Substitutions in a nanobody designed against a DUF5619 domain-containing protein

The target is a DUF5619 domain-containing protein from unclassified Chloroflexota: MKTLRLCLGEDIQFHEAQNIANAEAAKYLTDPMVLSWLNRKTGRHSPDVDCCREEGKEAWEIYAESRGGTLRVEMASQYVFIFREGLGNQTI

The starting nanobody, numbered sequentially along its chain, is: EVQLVESGGGLVQTGGSLRLSCTASGSISGFGNMGWYRQVPGTQYELVAGIIPDGDTIYEDSVKGRFTISRDNAKNTLYLQMNSLKPEDTGMYYCAGRDKVTNLASWGQGTQVTVSS

Co-folded model of the target and the binder:
Amino acid sequence: MKTLRLCLGEDIQFHEAQNIANAEAAKYLTDPMVLSWLNRKTGRHSPDVDCCREEGKEAWEIYAESRGGTLRVEMASQYVFIFREGLGNQTI
Amino acid sequence: EVQLVESGGGLVQTGGSLRLSCTASGSISGFGNMGWYRQVPGTQYELVAGIIPDGDTIYEDSVKGRFTISRDNAKNTLYLQMNSLKPEDTGMYYCAGRDKVTNLASWGQGTQVTVSS
């Protein structure tokens, strides 16, 4: 999985983080689709899965990998977003 | 939280037809792009067909002319009509919808399609 590490320097709100992650993902994916995320500031994640754990991986990470996650966008100590290609670069 | 459940898979002979349904536990009007994906064990999920909110559709080259995606917001259901099925169409079929507000994908559990010679 490709990882982009962003150093924003400032504390940002989730909706702003979401917009930044989507914009960065769009440089690599035609139709970026979020599979999962973690808010490191609160410990909350989506989807709200808790079933499966592996050494070094959490349930929200395993969820995204099983669904073809290819791009990870990390915002230092604040957020993580995992993306895949949605509709591809076919004409819509 | 909207959940998606696929149905309509099964075993079918080459040349046969199946209609897959993906029913939401709530309104699908909150989804933007929706699509059907498939996986053969040991491979990546590949897009089969997609539909955007204005009704435009996209298809993988190998299914064009054989498969038709449609979306019925009143029934909260996404469909995939699969005609002229081939053994190469065998796989697990998943529907997905991208939430308009959060951009988070919701996925179903999958429905198996097996096409025999």

All structures and outcomes described here come from computational modelling of the interface, and none from experiment.

1. With Asp56→Trp + Thr57→Ser, the variant ranks lower than its parent, the starting design. Neither of these CDR2 residues is in steady contact with the target in the parent, and the variant cannot be placed on the target with confidence. The contacts therefore do not explain the decline, and both substitutions are dropped.

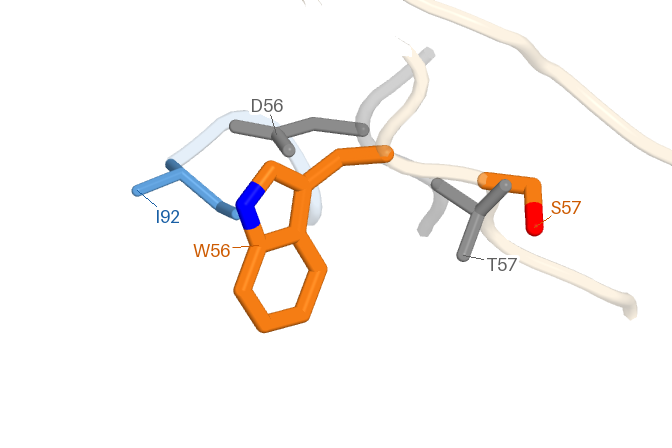
Asp56→Trp + Thr57→Ser near target Ile92, with old side chains in gray, new ones in orange and target residues in blue. Dashes in these pictures mark polar contacts in a single prediction; the text counts only contacts that most of the models share.

2. Arg98→Tyr, in CDR3, makes the modelled interface deteriorate sharply. The parent's arginine forms a salt bridge with target Asp31, donates a hydrogen bond to the backbone of target Pro32 and lies against target Met33. No reliable pose emerges for the variant, but a neutral tyrosine cannot form a salt bridge, so the loss of charge pairing is a likely cause. Arg98 stays.

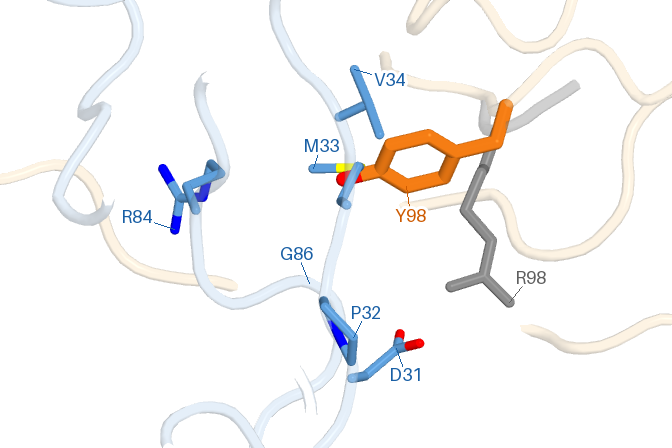
Arg98→Tyr laid onto the parent's pose, with target Asp31 to Val34, Arg84 and Gly86.

3. Thr102→Leu ranks lower than the parent and is not kept. This CDR3 threonine only grazes Gln18, on a target helix, and the position of the leucine is uncertain. So light a contact explains little, although a larger side chain with no polar group may be a poor fit beside the helix.

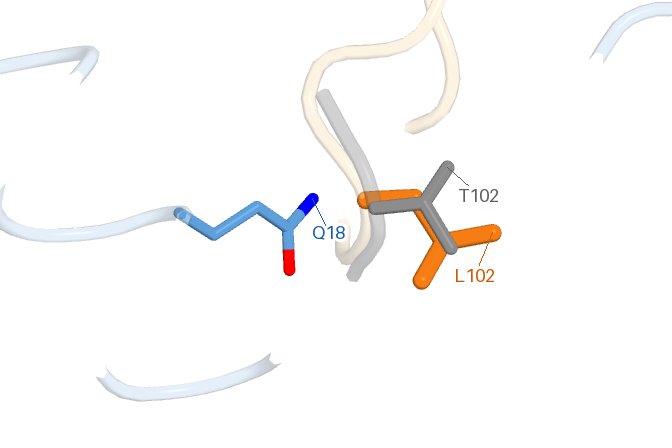
Thr102→Leu beside target Gln18.

4. Under Arg98→Phe + Val101→Ser, both in CDR3, the modelled interface deteriorates. Binder Val101 has no consistent target contact to lose, whereas Arg98 holds the salt bridge to target Asp31. The variant has no dependable pose, and the two effects cannot be separated, but the result fits the idea that an uncharged ring is a poor replacement at position 98. The parent is retained.

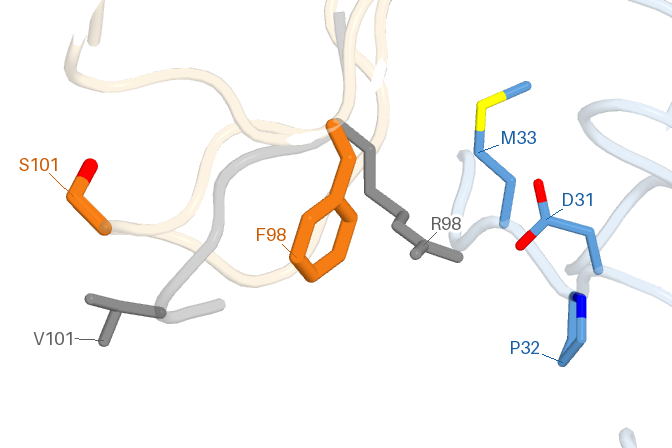
Arg98→Phe + Val101→Ser laid onto the parent's pose, with target Asp31, Pro32 and Met33.

5. The variant carrying Ile52→Lys + Arg98→Phe ranks far lower. In the parent, Ile52 of CDR2 just brushes target Leu87, a nonpolar neighbour with little to offer a lysine. Phenylalanine again removes the charge that pairs with target Asp31. Either substitution could contribute, and the predicted complex is too uncertain to distinguish them. Neither is carried forward.

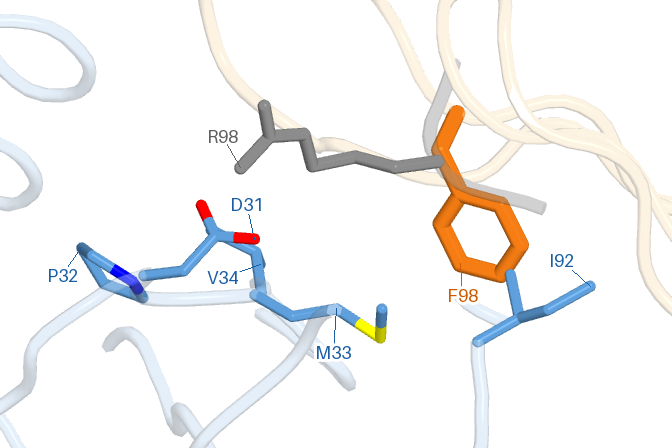
Arg98→Phe with target Asp31 to Val34 and Ile92.

6. Asn103→Ser leaves the ranking about the same. The CDR3 asparagine hydrogen-bonds to target Asn22 and rests against target Val34, with which it also shares a backbone-to-backbone hydrogen bond. Serine keeps only the backbone bond. This suggests that main-chain pairing with the target strand matters more here than the contacts of the asparagine side chain. The starting design remains the parent.

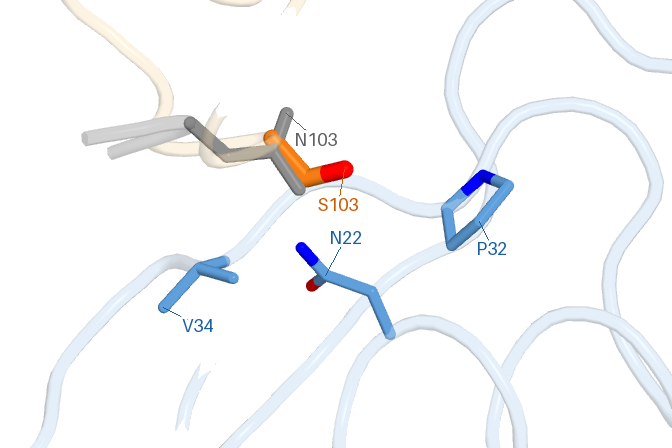
Asn103→Ser with target Asn22, Pro32 and Val34.

7. With Asn33→Leu + Leu104→Trp, the modelled interface improves greatly. In CDR3, Leu104 touches only target Val34, whereas tryptophan spreads across Val34, Leu35, Ser36 and Trp37 and reaches Ser46 and Pro47. In CDR1, Leu33 gives up the asparagine's hydrogen bond to target Asp31 but lies against Asp31, Gly86 and, as before, Leu87. Nearby, binder Thr102 gains a backbone hydrogen bond to target Asn22, while Arg98 loses its bond to target Pro32. The broad indole ring plausibly covers surface that leucine cannot, although the gain belongs to the pair. This variant becomes the parent.

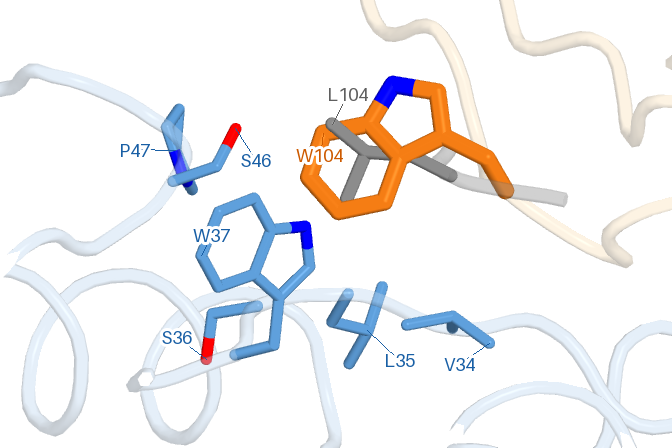
Leu104→Trp with target Val34 to Trp37, Ser46 and Pro47.

8. Ile58→Arg + Ala105→Tyr ranks far lower than the new parent. Ala105 of CDR3 sits against target Met33 and pairs its backbone with that of target Val34. Tyrosine makes new contacts, including hydrogen bonds to target Asp31 and the Leu87 backbone, but the Val34 pairing disappears and the nanobody shifts. In CDR2, Arg58 keeps the isoleucine's contact with target Ile92 and loses those with Leu87 and Gln90. The added contacts apparently cannot make up for the disturbed register, and the variant is discarded.

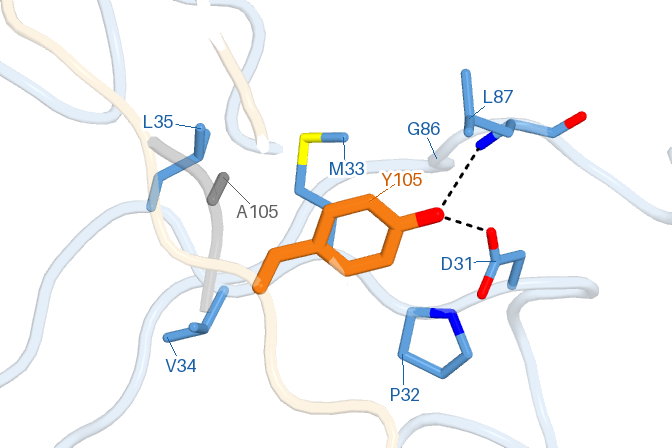
Ala105→Tyr with target Asp31 to Leu35, Gly86 and Leu87.

9. After Pro53→Ile, the modelled interface deteriorates severely, so the proline stays. This CDR2 residue makes no lasting contact with the target, and the variant's placement is unresolved, which leaves the result unexplained by contacts. Because proline restricts backbone rotation, one possibility is that it holds the loop in a useful shape.

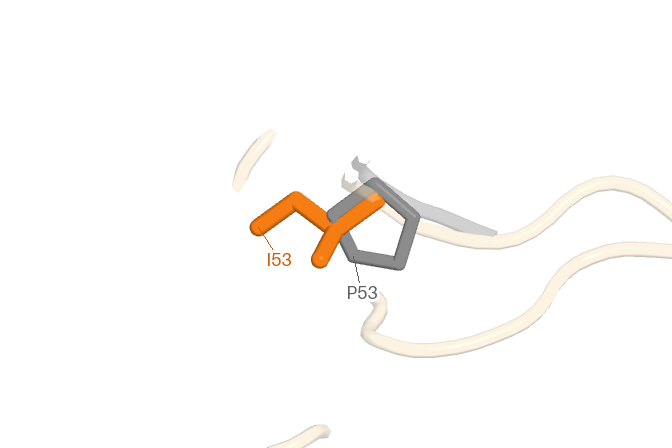
Pro53→Ile laid onto the parent's pose, with no target residue close enough to draw.

10. Combining Ile58→Asp + Ala105→Phe gives a variant that ranks far lower. It has no trustworthy pose, so any explanation rests on the parent, which is kept. Aspartate puts a charge where isoleucine meets target Leu87, Gln90 and Ile92, a largely nonpolar patch. Phenylalanine puts a large ring where alanine fits against target Met33 and bonds to the Val34 backbone. Either mismatch could be responsible.

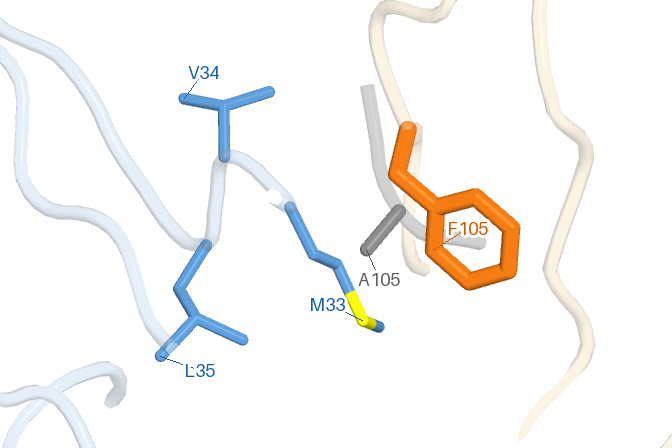
Ala105→Phe with target Met33, Val34 and Leu35.

11. Trp104→Phe + Ala105→Met causes a large deterioration in the modelled interface. The smaller ring at position 104 still touches target Val34, Trp37 and Ser46 but no longer reaches Leu35, Ser36 or Pro47. Methionine preserves the alanine's contacts, while framework Tyr37 loses its hold on target Arg84 and Gly86. Reduced coverage by the ring is a reasonable suspect, though extra bulk at position 105 may also count. The parent stands.

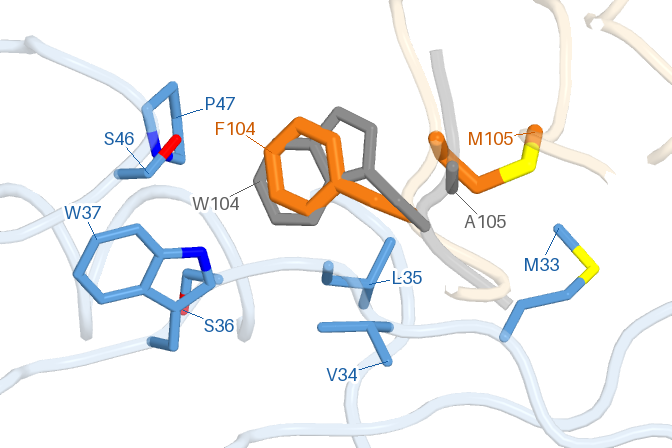
Trp104→Phe + Ala105→Met with target Met33 to Trp37, Ser46 and Pro47.

12. With Leu33→Arg + Asn103→Thr, the design ranks far lower and is set aside. The parent's Leu33 nestles against target Asp31, Gly86 and Leu87, and its Asn103 hydrogen-bonds to target Asn22. Arginine might seem a natural partner for Asp31, yet no convincing arrangement of the complex is found. Its long, charged side chain may suit this site poorly, or the branched threonine may disturb CDR3.

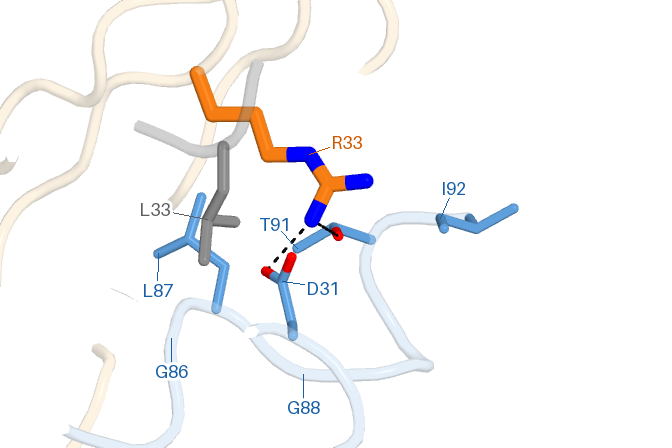
Leu33→Arg with target Asp31, Gly86 to Gly88, Thr91 and Ile92.

13. Arg98→Lys ranks higher. Lysine keeps the salt bridge with target Asp31 and the contact with Met33, and it restores the hydrogen bond to the target Pro32 backbone that was lost in variant 7. Framework Leu47 also gains a contact with target Gly88. Taken with the aromatic replacements, this suggests that position 98 needs a positive charge and that the more compact amine fits better in this parent. Lys98 is carried forward.

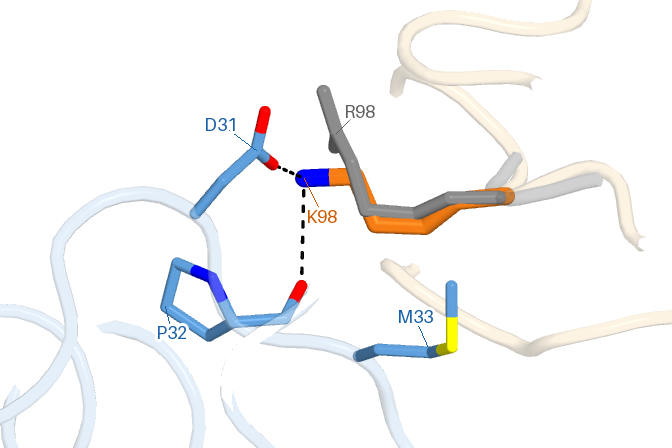
Arg98→Lys with target Asp31, Pro32 and Met33.

14. On introducing Trp104→Phe + Ala105→Ile, the modelled interface deteriorates greatly. Phenylalanine again gives up target Leu35, Ser36 and Pro47. Isoleucine keeps the backbone bond to target Val34 and adds a contact with Leu35, but binder Leu33 loses touch with target Asp31, and binder Leu47 with target Gly88. The resemblance to variant 11 points toward the missing tryptophan, although both variants also enlarge residue 105. Trp104 and Ala105 remain.

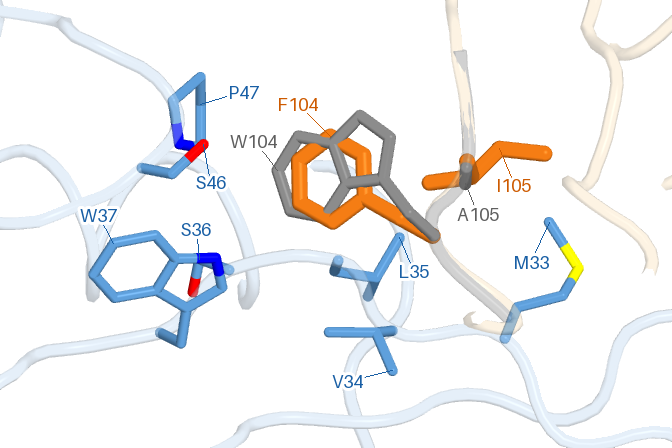
Trp104→Phe + Ala105→Ile with target Met33 to Trp37, Ser46 and Pro47.

15. The Thr102→Arg variant ranks far lower. In the parent, the threonine now rests against target Gln18, and its backbone hydrogen-bonds to target Asn22. Where arginine would sit cannot be predicted reliably. Since nonpolar leucine and charged arginine both do worse than threonine, limited room beside the helix is a plausible common cause. Thr102 is retained.

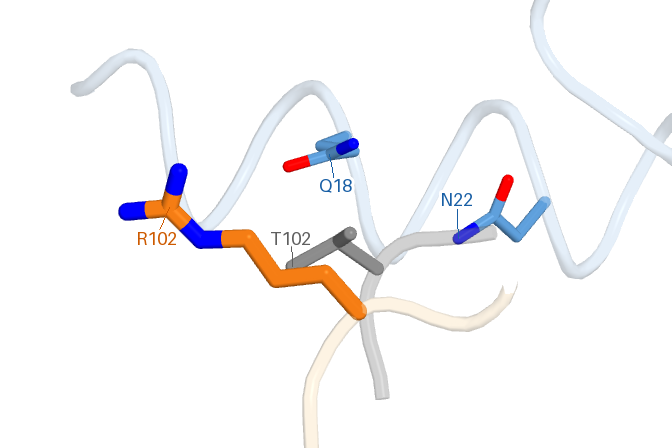
Thr102→Arg with target Gln18 and Asn22.

16. With Ile52→Pro + Asn103→Tyr, the modelled interface improves. The parent's Ile52 only skims target Asp31, whereas proline settles against target Leu87. Tyrosine loses the asparagine's hydrogen bond to target Asn22 but still lies against Asn22 and Pro32 and keeps the backbone pairing with Val34. Proline may steady CDR2, and the aromatic ring may cover its site more fully, but neither is tested alone. Both pass into the parent.

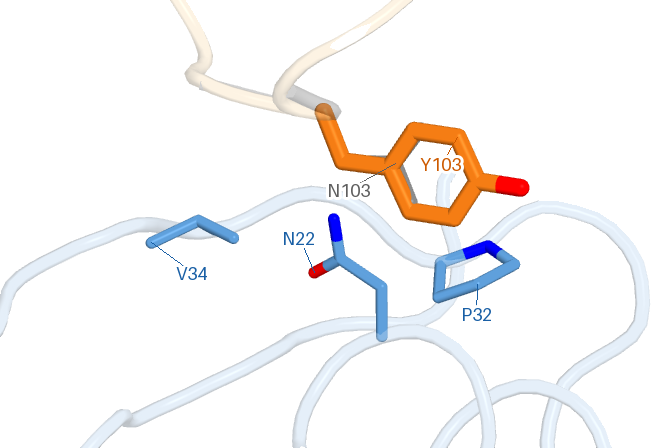
Asn103→Tyr with target Asn22, Pro32 and Val34.

17. Tyr103→Lys ranks far lower, and the tyrosine stays. The substitution removes the ring that rests on target Asn22 and Pro32, and the variant has no well-defined pose. Serine was tolerated here in an earlier parent, so the lack of a ring may not be the whole explanation. A long, positively charged side chain may itself be unfavorable at this site.

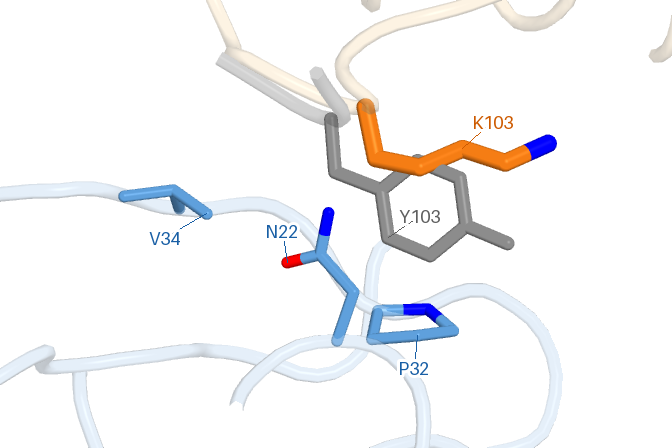
Tyr103→Lys laid onto the parent's pose, with target Asn22, Pro32 and Val34.

The best design overall is variant 16, which carries Asn33→Leu + Ile52→Pro + Arg98→Lys + Asn103→Tyr + Leu104→Trp. It ranks far higher than the starting design, and its interface is predicted with confidence.

Its sequence is: EVQLVESGGGLVQTGGSLRLSCTASGSISGFGLMGWYRQVPGTQYELVAGIPPDGDTIYEDSVKGRFTISRDNAKNTLYLQMNSLKPEDTGMYYCAGKDKVTYWASWGQGTQVTVSS

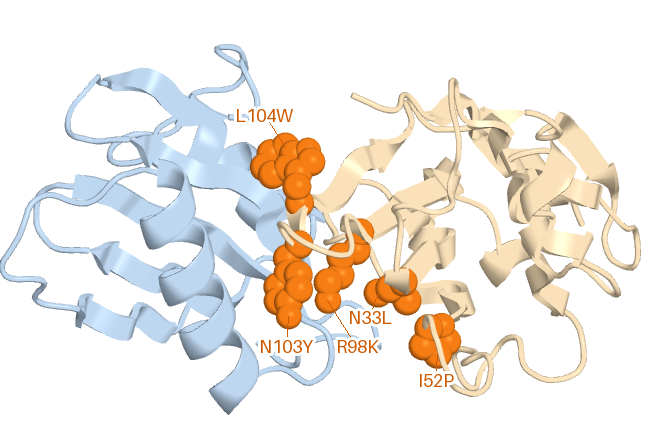
The whole final complex, with the target in pale blue, the binder in pale orange and side chains that differ from the start as orange spheres.

Against this target, the predictions favor a CDR3 that lies along the strand containing target Val34 and pairs with it through the backbones of binder residues 103 and 105. Between them, the preferred residue is tryptophan at 104, spanning target Val34 to Trp37, Ser46 and Pro47. Binder position 98 calls for a positive charge facing target Asp31, with lysine ahead of arginine. Position 103 accepts serine, asparagine or tyrosine, while small residues do best at 102 and 105, namely threonine and alanine.

Outside CDR3, the models favor nonpolar side chains around target Leu87, supplied by binder Leu33, Leu47, Pro52 and Ile58. The framework contributes too, although none of its residues is varied: Tyr37 meets target Arg84 and Gly86, Tyr45 meets target Ser66, Arg67 and Arg84, and Trp107 meets target Met33, Leu35 and Arg67.

Single substitutions in the binder argue against tyrosine at 98, leucine or arginine at 102, lysine at 103 and isoleucine in place of Pro53. With less certainty, because they appear only in pairs, the predictions also disfavor phenylalanine at 98 or 104, larger residues at 105, and charged side chains at 33, 52 or 58.